Researcher: Which surface of the target does this antibody Fv cover?

Modeller: It covers a largely helical face of a bacterial L-rhamnose mutarotase, along with neighbouring loops and strands. Every structure and outcome here is computed, not measured.

Researcher: The target sequence is: MAESIRKAFVLKLKPDALEQYIHWHDNIWPELQQEIARQGIAEITLFQLDDMVFLHSRVTDAAAWTRLWNSDVHHRWGELMNPLMHYRDDGVVDSRELREIWHFTPAAAS

The starting binder is: VH: QVQLVQSGAEVKKPGSSVKVSCKASGGTSIVNVFSWVRQAPGQGLEWMGWISVYFGTANYAQKFQGRVIITADESSNTAYMELNSLKSEDTAVYYCAKTVYPDPDGPPDSSSRWNIIWGQGTMVTVSS VL: DIVLTQTPLSLPVSLGDQASISCRSSQSIEDFIPPAVMHWYLQKPGQSPKLLIYKTSNRASGVPDRFSGSGSGTDFTLKISRVEAEDLGVYFCSQEVNYTKWTFGAGTKLELK

Predicted starting complex, target first:
Amino acid sequence: MAESIRKAFVLKLKPDALEQYIHWHDNIWPELQQEIARQGIAEITLFQLDDMVFLHSRVTDAAAWTRLWNSDVHHRWGELMNPLMHYRDDGVVDSRELREIWHFTPAAAS
Amino acid sequence: QVQLVQSGAEVKKPGSSVKVSCKASGGTSIVNVFSWVRQAPGQGLEWMGWISVYFGTANYAQKFQGRVIITADESSNTAYMELNSLKSEDTAVYYCAKTVYPDPDGPPDSSSRWNIIWGQGTMVTVSS
Amino acid sequence: DIVLTQTPLSLPVSLGDQASISCRSSQSIEDFIPPAVMHWYLQKPGQSPKLLIYKTSNRASGVPDRFSGSGSGTDFTLKISRVEAEDLGVYFCSQEVNYTKWTFGAGTKLELK
Repeated sequence: MAESIRKAFVLKLKPDALEQYIHWHDNIWPELQQEIARQGIAEITLFQLDDMVFLHSRVTDAAAWTRLWNSDVHHRWGELMNPLMHYRDDGVVDSRELREIWHFTPAAAS
Repeated sequence: QVQLVQSGAEVKKPGSSVKVSCKASGGTSIVNVFSWVRQAPGQGLEWMGWISVYFGTANYAQKFQGRVIITADESSNTAYMELNSLKSEDTAVYYCAKTVYPDPDGPPDSSSRWNIIWGQGTMVTVSS
Repeated sequence: DIVLTQTPLSLPVSLGDQASISCRSSQSIEDFIPPAVMHWYLQKPGQSPKLLIYKTSNRASGVPDRFSGSGSGTDFTLKISRVEAEDLGVYFCSQEVNYTKWTFGAGTKLELK
């Protein structure tokens, strides 16, 4: 089996943006789902704490997210999502990549 | 085809306000964002801010915070830019612009082209 | 804020010349998540800007293949393989952060010698 890479990010939402954020992910566009798969992103999970959203993903290679972000459908998705995001003082969305510090997969029994 | 049609030229006195409109003709989608950009005579392009029509939220460039108000009317698919406390250096052509997609609800065509379309511009002259 | 520095600011040419315009960003496009996106516009006298190249290297609809864009990080280039009279005007690079926040270079005037 091909070995997968993990990529993770944290972003902050505006106050009261969580319900809209969840709504649009529950109604994610079929074209975006297809593009996520096409670009080699095998899994995405979103975890929430307070105003933060933590994205964890499994990807086929280190450039998978860059390819998705460069797609037309993700650009359109970003225009939908950005009003829900917290902005830093310089007017940039408050998001960061997370550094992987540990990973463990138990060996299969037998 | 989506087109952006702006309101006509205006001559204003210092200290007054101007409100420029930008109407998108043609199809709309739930993703509906307008940007405003100005260009003083012989100068470059200066981004002023943007609005999401669906959420009704606007963001402004720091230079214009407190002087510009960007609004939208979803029913008429029209964005507005109001600039207050006008000075002679606000003399410029004011443009609206938006990113357009071929069909947000249809299957993607691999030959379809992403585009950024601009209005024709609105000359605002501020003179005594 | 991001500053885009275009060189040269004026580019005199003869028709048929190759032309090259540089745009340098004060920050790498990869410093943002998602990365910033680079575009090129042509503005002819008395007209609105028109999209020429989007997302670094993609020609907009109707743009001839004598135009090409390239670059990464902080350094981006627009090339015209053979300048024609219709290519004269002011070229702007633009950086788009978060798909919505725009910045512009000061422009490069492509003009006849």

Modeller: H: and L: mark the binder's heavy and light chains, and residues without a prefix belong to the target. Numbering runs sequentially along each chain.

Researcher: In CDR-H3, H:W114 rests against D72 and H75. What does H:W114L do?

Modeller: The variant is predicted to bind better and becomes the running best. Leucine touches the same residues, so contacts alone don't explain the gain. A smaller hydrophobic side chain may simply fit more easily.

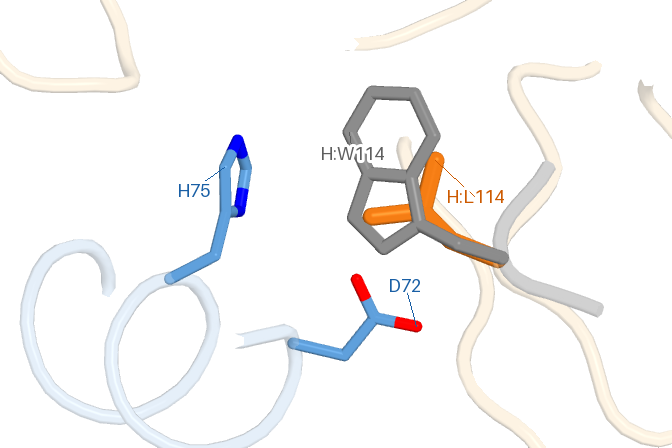
H:W114L is shown beside D72 and H75, with the old side chain gray, the new one orange and the target's residues blue. Only one of the repeated predictions is pictured each time, with dashes for its possible hydrogen bonds; the text counts only contacts that most of the models share.

Researcher: H:S29 in CDR-H1 grazes R76, and H:T57 in CDR-H2 grazes P83. What about H:S29D+H:T57I?

Modeller: This pair is computed to be favorable and is carried forward. Aspartate forms a salt bridge with R76, and isoleucine settles against P83, although L:I33 loses touch with R96. Complementary charge and added nonpolar contact could both help, but their shares can't be separated.

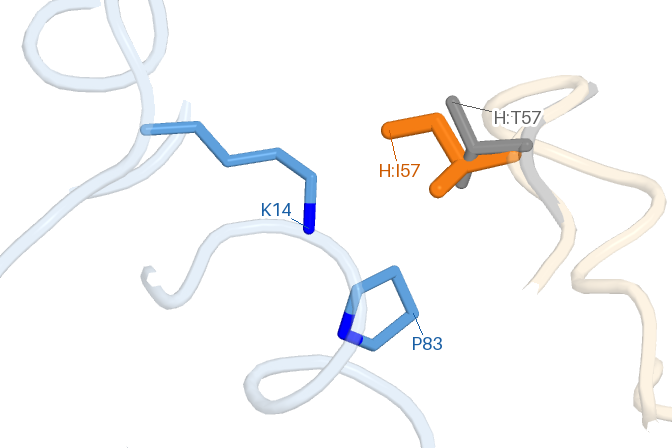
H:T57I is shown with K14 and P83.

Researcher: H:T99 lies against H75. How does H:T99K fare?

Modeller: It is predicted to bind worse, so threonine stays. Lysine gains a hydrogen bond to H75 and a salt bridge with E79, but H:Y101 and H:L114 lose their hydrogen bond and packing, respectively, with H75. The long side chain probably competes with neighbours that already serve this site.

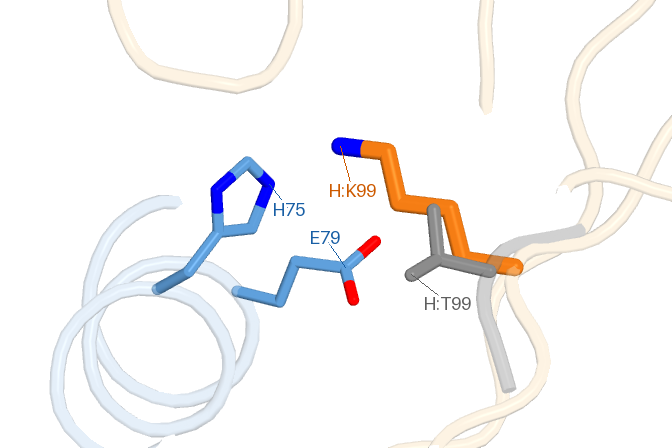
H:T99K is shown with H75 and E79.

Researcher: H:F55 in CDR-H2 touches Q20, L80, P83 and L84, while H:L114 touches D72 and H75. And H:F55L+H:L114F?

Modeller: Expect a weaker binder, leaving the running best unchanged. H:F114 keeps the same partners, but H:L55 reaches only P83 and L84. Leucine may be too small to span this mostly hydrophobic patch, though the ring at H:114 could also carry a cost.

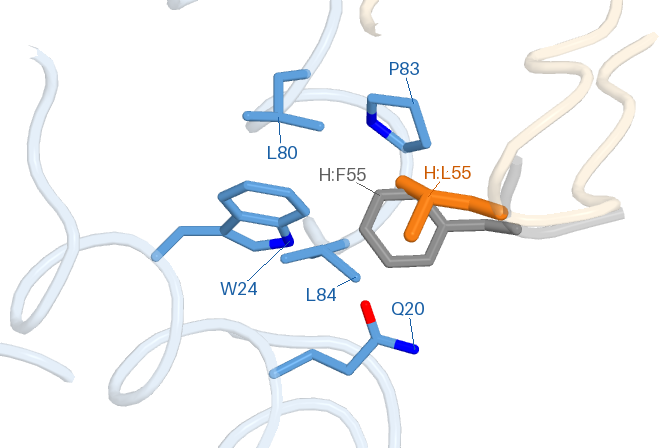
H:F55L is shown with Q20, W24, L80, P83 and L84.

Researcher: What if that same phenylalanine changes alone, with H:F55S?

Modeller: The edit is computed to be strongly unfavorable and is dropped. Serine makes no lasting contact, and the binder shifts. H:Y54 moves from W24 to P83, and H:Y101 loses its hydrogen bond to H75. The phenyl ring seems to anchor the whole pose.

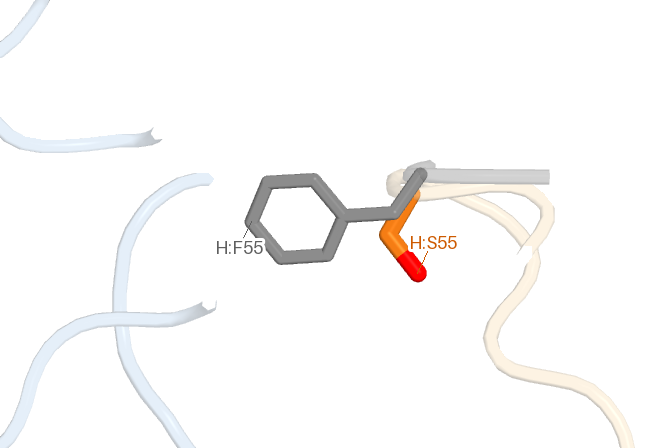
H:F55S is shown with the old binder laid onto the new pose and no target residue close enough to draw.

Researcher: H:V31 sits among W29, R76, E79 and L80, and H:Y54 leans on W24. How about H:V31L+H:Y54F?

Modeller: That variant is predicted to bind far worse and is set aside. H:L31 retains only L80, and H:I30 loses W24, while H:F54 still touches it. Compact valine may suit this recess better than leucine, but the missing tyrosine hydroxyl could matter too.

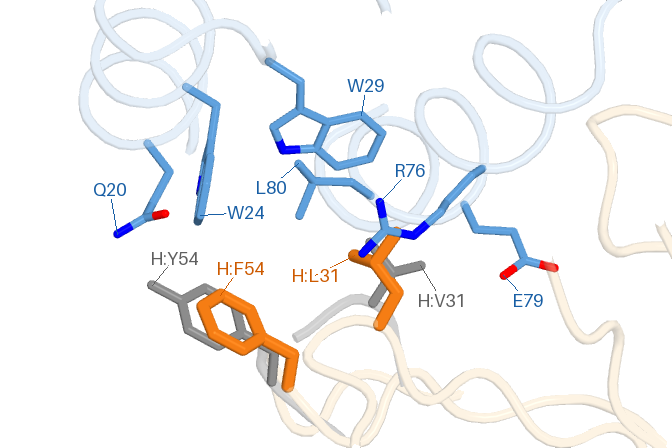
H:V31L+H:Y54F is shown with Q20, W24, W29, R76, E79 and L80.

Researcher: H:D29 pairs with R76, and H:T99 touches H75. What comes of H:D29S+H:T99K?

Modeller: The combination is expected to be a weaker binder, so neither edit is kept. Serine gives up the salt bridge. Lysine touches E79 and hydrogen-bonds to H75, again at the expense of the bond from H:Y101. Since H:T99K is unfavorable alone, this doesn't establish the aspartate's worth.

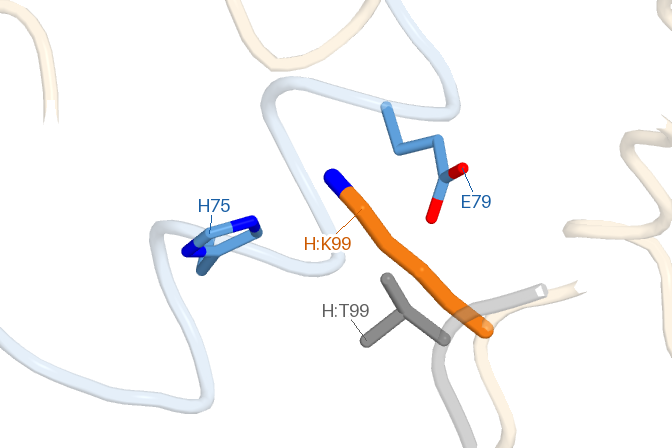
H:T99K is shown next to H75 and E79.

Researcher: H:I30 contacts W24, and L:T100 in CDR-L3 contacts E79. What happens with H:I30E+L:T100L?

Modeller: This variant is predicted to bind better and takes over as the running best. Glutamate keeps W24, adds L80 and hydrogen-bonds to W29, while leucine extends from E79 to P83. Elsewhere, H:I57 gains K14 and L:I33 regains R96, though H:V31 loses L80 and H:V33 loses E79. A polar tip for tryptophan's NH and more nonpolar cover for proline are both plausible reasons, and neither is isolated.

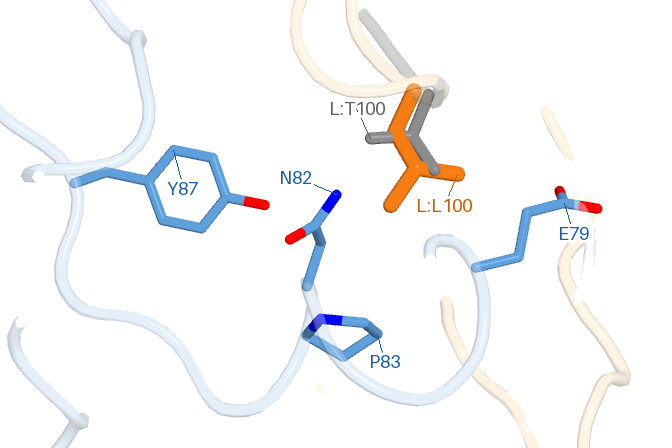
L:T100L is shown with E79, N82, P83 and Y87.

Researcher: H:Y101 in CDR-H3 hydrogen-bonds to H75 and E79 and lies against them and R76. What about H:Y101Q?

Modeller: The result is a much weaker predicted binder, so tyrosine remains. Glutamine finds no stable partner, the pose moves, and H:I57 and H:E30 lose contacts. Glutamine can form hydrogen bonds, but it probably lacks the reach and broad, rigid surface this site needs.

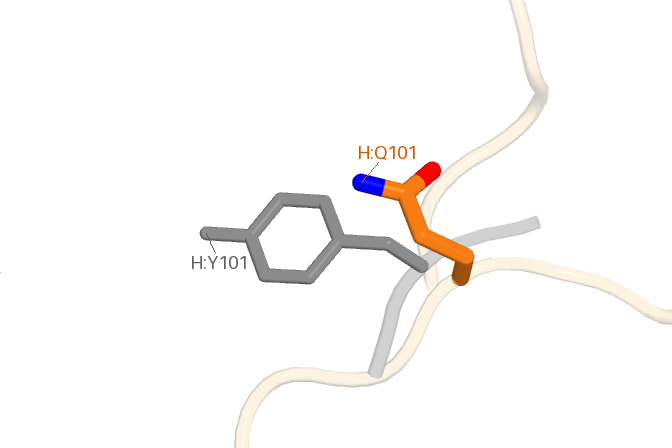
H:Y101Q is shown with the old binder laid onto the new pose and no target residue near enough to draw.

Researcher: H:W50 covers P83 and Y87. L:Y99 touches H74, H75 and G78, and hydrogen-bonds to H74 and the W69 backbone. How does H:W50I+L:Y99K do?

Modeller: It is computed to be very unfavorable and is discarded. Isoleucine loses steady contact, and lysine keeps H75 and G78 without the hydrogen bonds. H:N59 and L:L100 pick up Y87, apparently without compensating. Losing either aromatic residue could account for the drop.

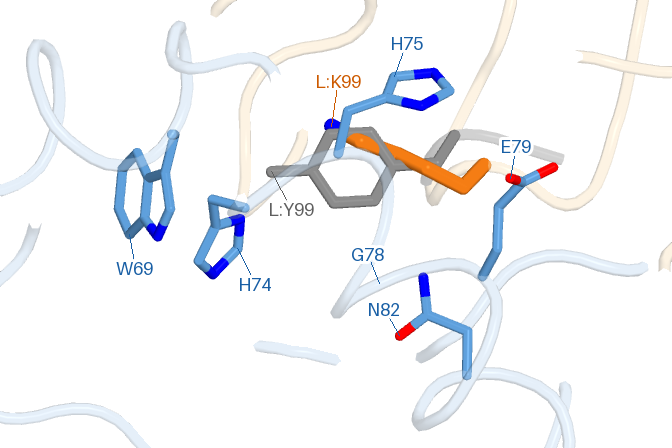
L:Y99K is shown with W69, H74, H75, G78, E79 and N82.

Researcher: Return to H:F55, on the patch around P83, and H:L114, by D72 and H75. What does H:F55Y+H:L114W give?

Modeller: It is predicted to bind far worse, and the running best stands. The complex can't be placed reliably, so there are no contacts to interpret. Tryptophan is already the less favored choice at H:114, which leaves the effect of the added hydroxyl uncertain.

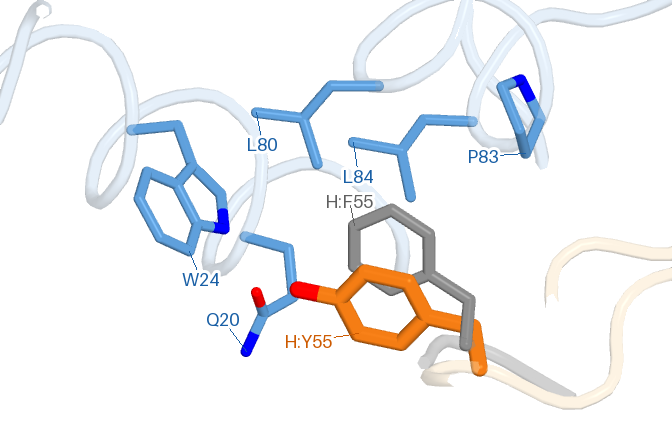
H:F55Y is shown with Q20, W24, L80, P83 and L84, with the variant laid onto the earlier design's pose.

Researcher: With H:F55 on that patch and H:Y101 along H75, R76 and E79, what about H:F55R+H:Y101I?

Modeller: A far weaker binder is expected, and both edits are dropped. Arginine retains only L84, and isoleucine only R76, with no hydrogen bonds. Charge likely suits the hydrophobic patch poorly, and isoleucine has no polar tip, though the two effects are mixed here.

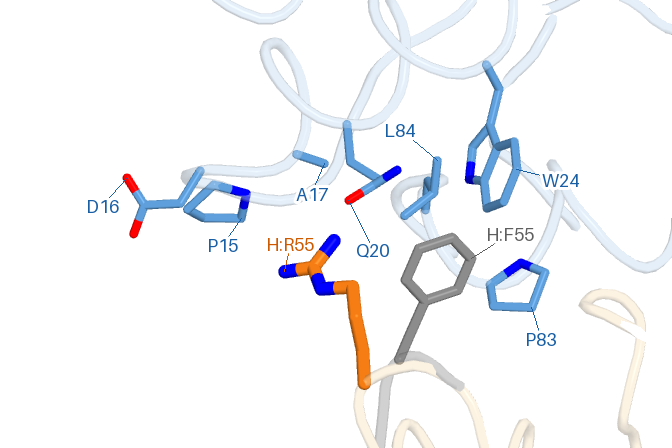
H:F55R is shown with nearby residues including Q20, W24, P83 and L84.

Researcher: H:Y54 rests on W24. How does H:Y54N fare?

Modeller: Predicted binding is much worse, so the edit isn't kept. Asparagine holds no consistent contact, and H:E30, H:I57 and L:I33 lose L80, K14 and E97, respectively. A short polar side chain probably can't replace a ring against tryptophan.

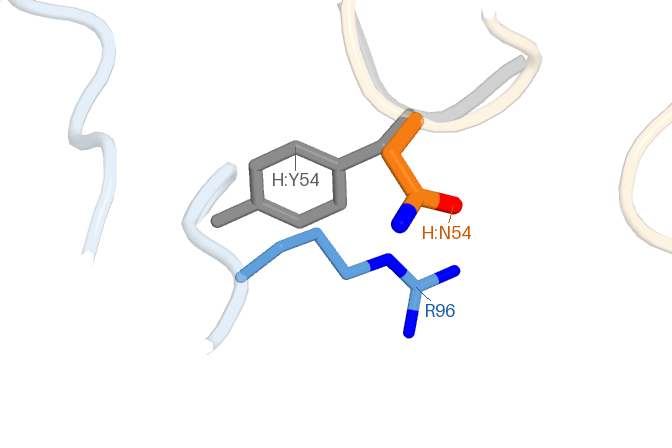
H:Y54N is shown with R96, with the old binder laid onto the new pose.

Researcher: Take that tyrosine on W24 together with L:V97, which touches V92. What does H:Y54F+L:V97I do?

Modeller: The pair is computed to be unfavorable, and the running best is unchanged. Both residues keep their partners, so the contacts offer no explanation. The lost hydroxyl or the extra bulk beside V92 might be responsible.

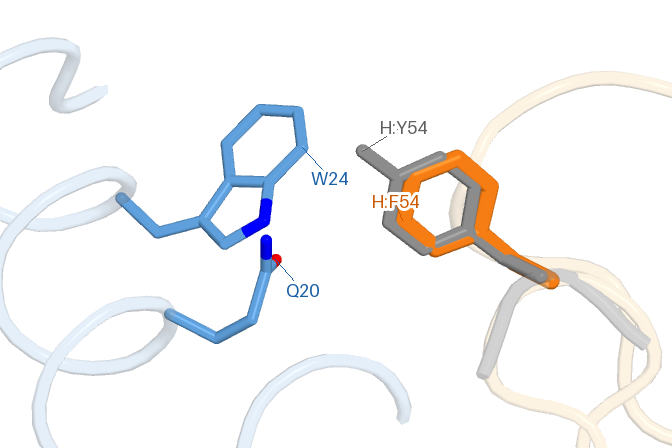
H:Y54F is shown with Q20 and W24.

Researcher: Which design is best overall?

Modeller: The one carrying H:S29D+H:I30E+H:T57I+H:W114L+L:T100L. It is predicted to bind far better than the start, with a confidently modelled interface.

Its sequence is: VH: QVQLVQSGAEVKKPGSSVKVSCKASGGTDEVNVFSWVRQAPGQGLEWMGWISVYFGIANYAQKFQGRVIITADESSNTAYMELNSLKSEDTAVYYCAKTVYPDPDGPPDSSSRLNIIWGQGTMVTVSS VL: DIVLTQTPLSLPVSLGDQASISCRSSQSIEDFIPPAVMHWYLQKPGQSPKLLIYKTSNRASGVPDRFSGSGSGTDFTLKISRVEAEDLGVYFCSQEVNYLKWTFGAGTKLELK

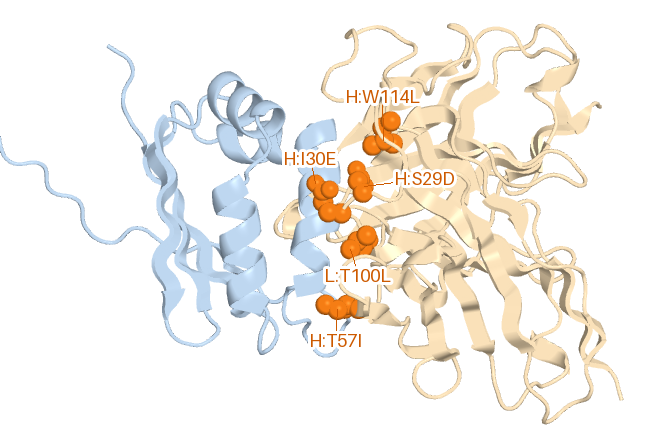
The whole final complex is shown with the target pale blue, the binder pale orange and the side chains that differ from the start as orange spheres.

Researcher: So what does this target want from a binder?

Modeller: The predictions favor aromatic anchors: H:F55 across L80, P83 and L84, H:Y54 on W24, and H:Y101 bonding to H75 and E79. H:W50, L:Y99 and compact H:V31 also look worth keeping, though the evidence comes from paired edits.

Around that core, they favor leucine at H:114. From paired edits, they also favor acidic side chains at H:29 and H:30, facing R76 and W29, and aliphatic ones at H:57 and L:100 beside P83. They argue against small or polar replacements for the anchors, and against lysine at H:99, where new bonds come at the cost of existing ones.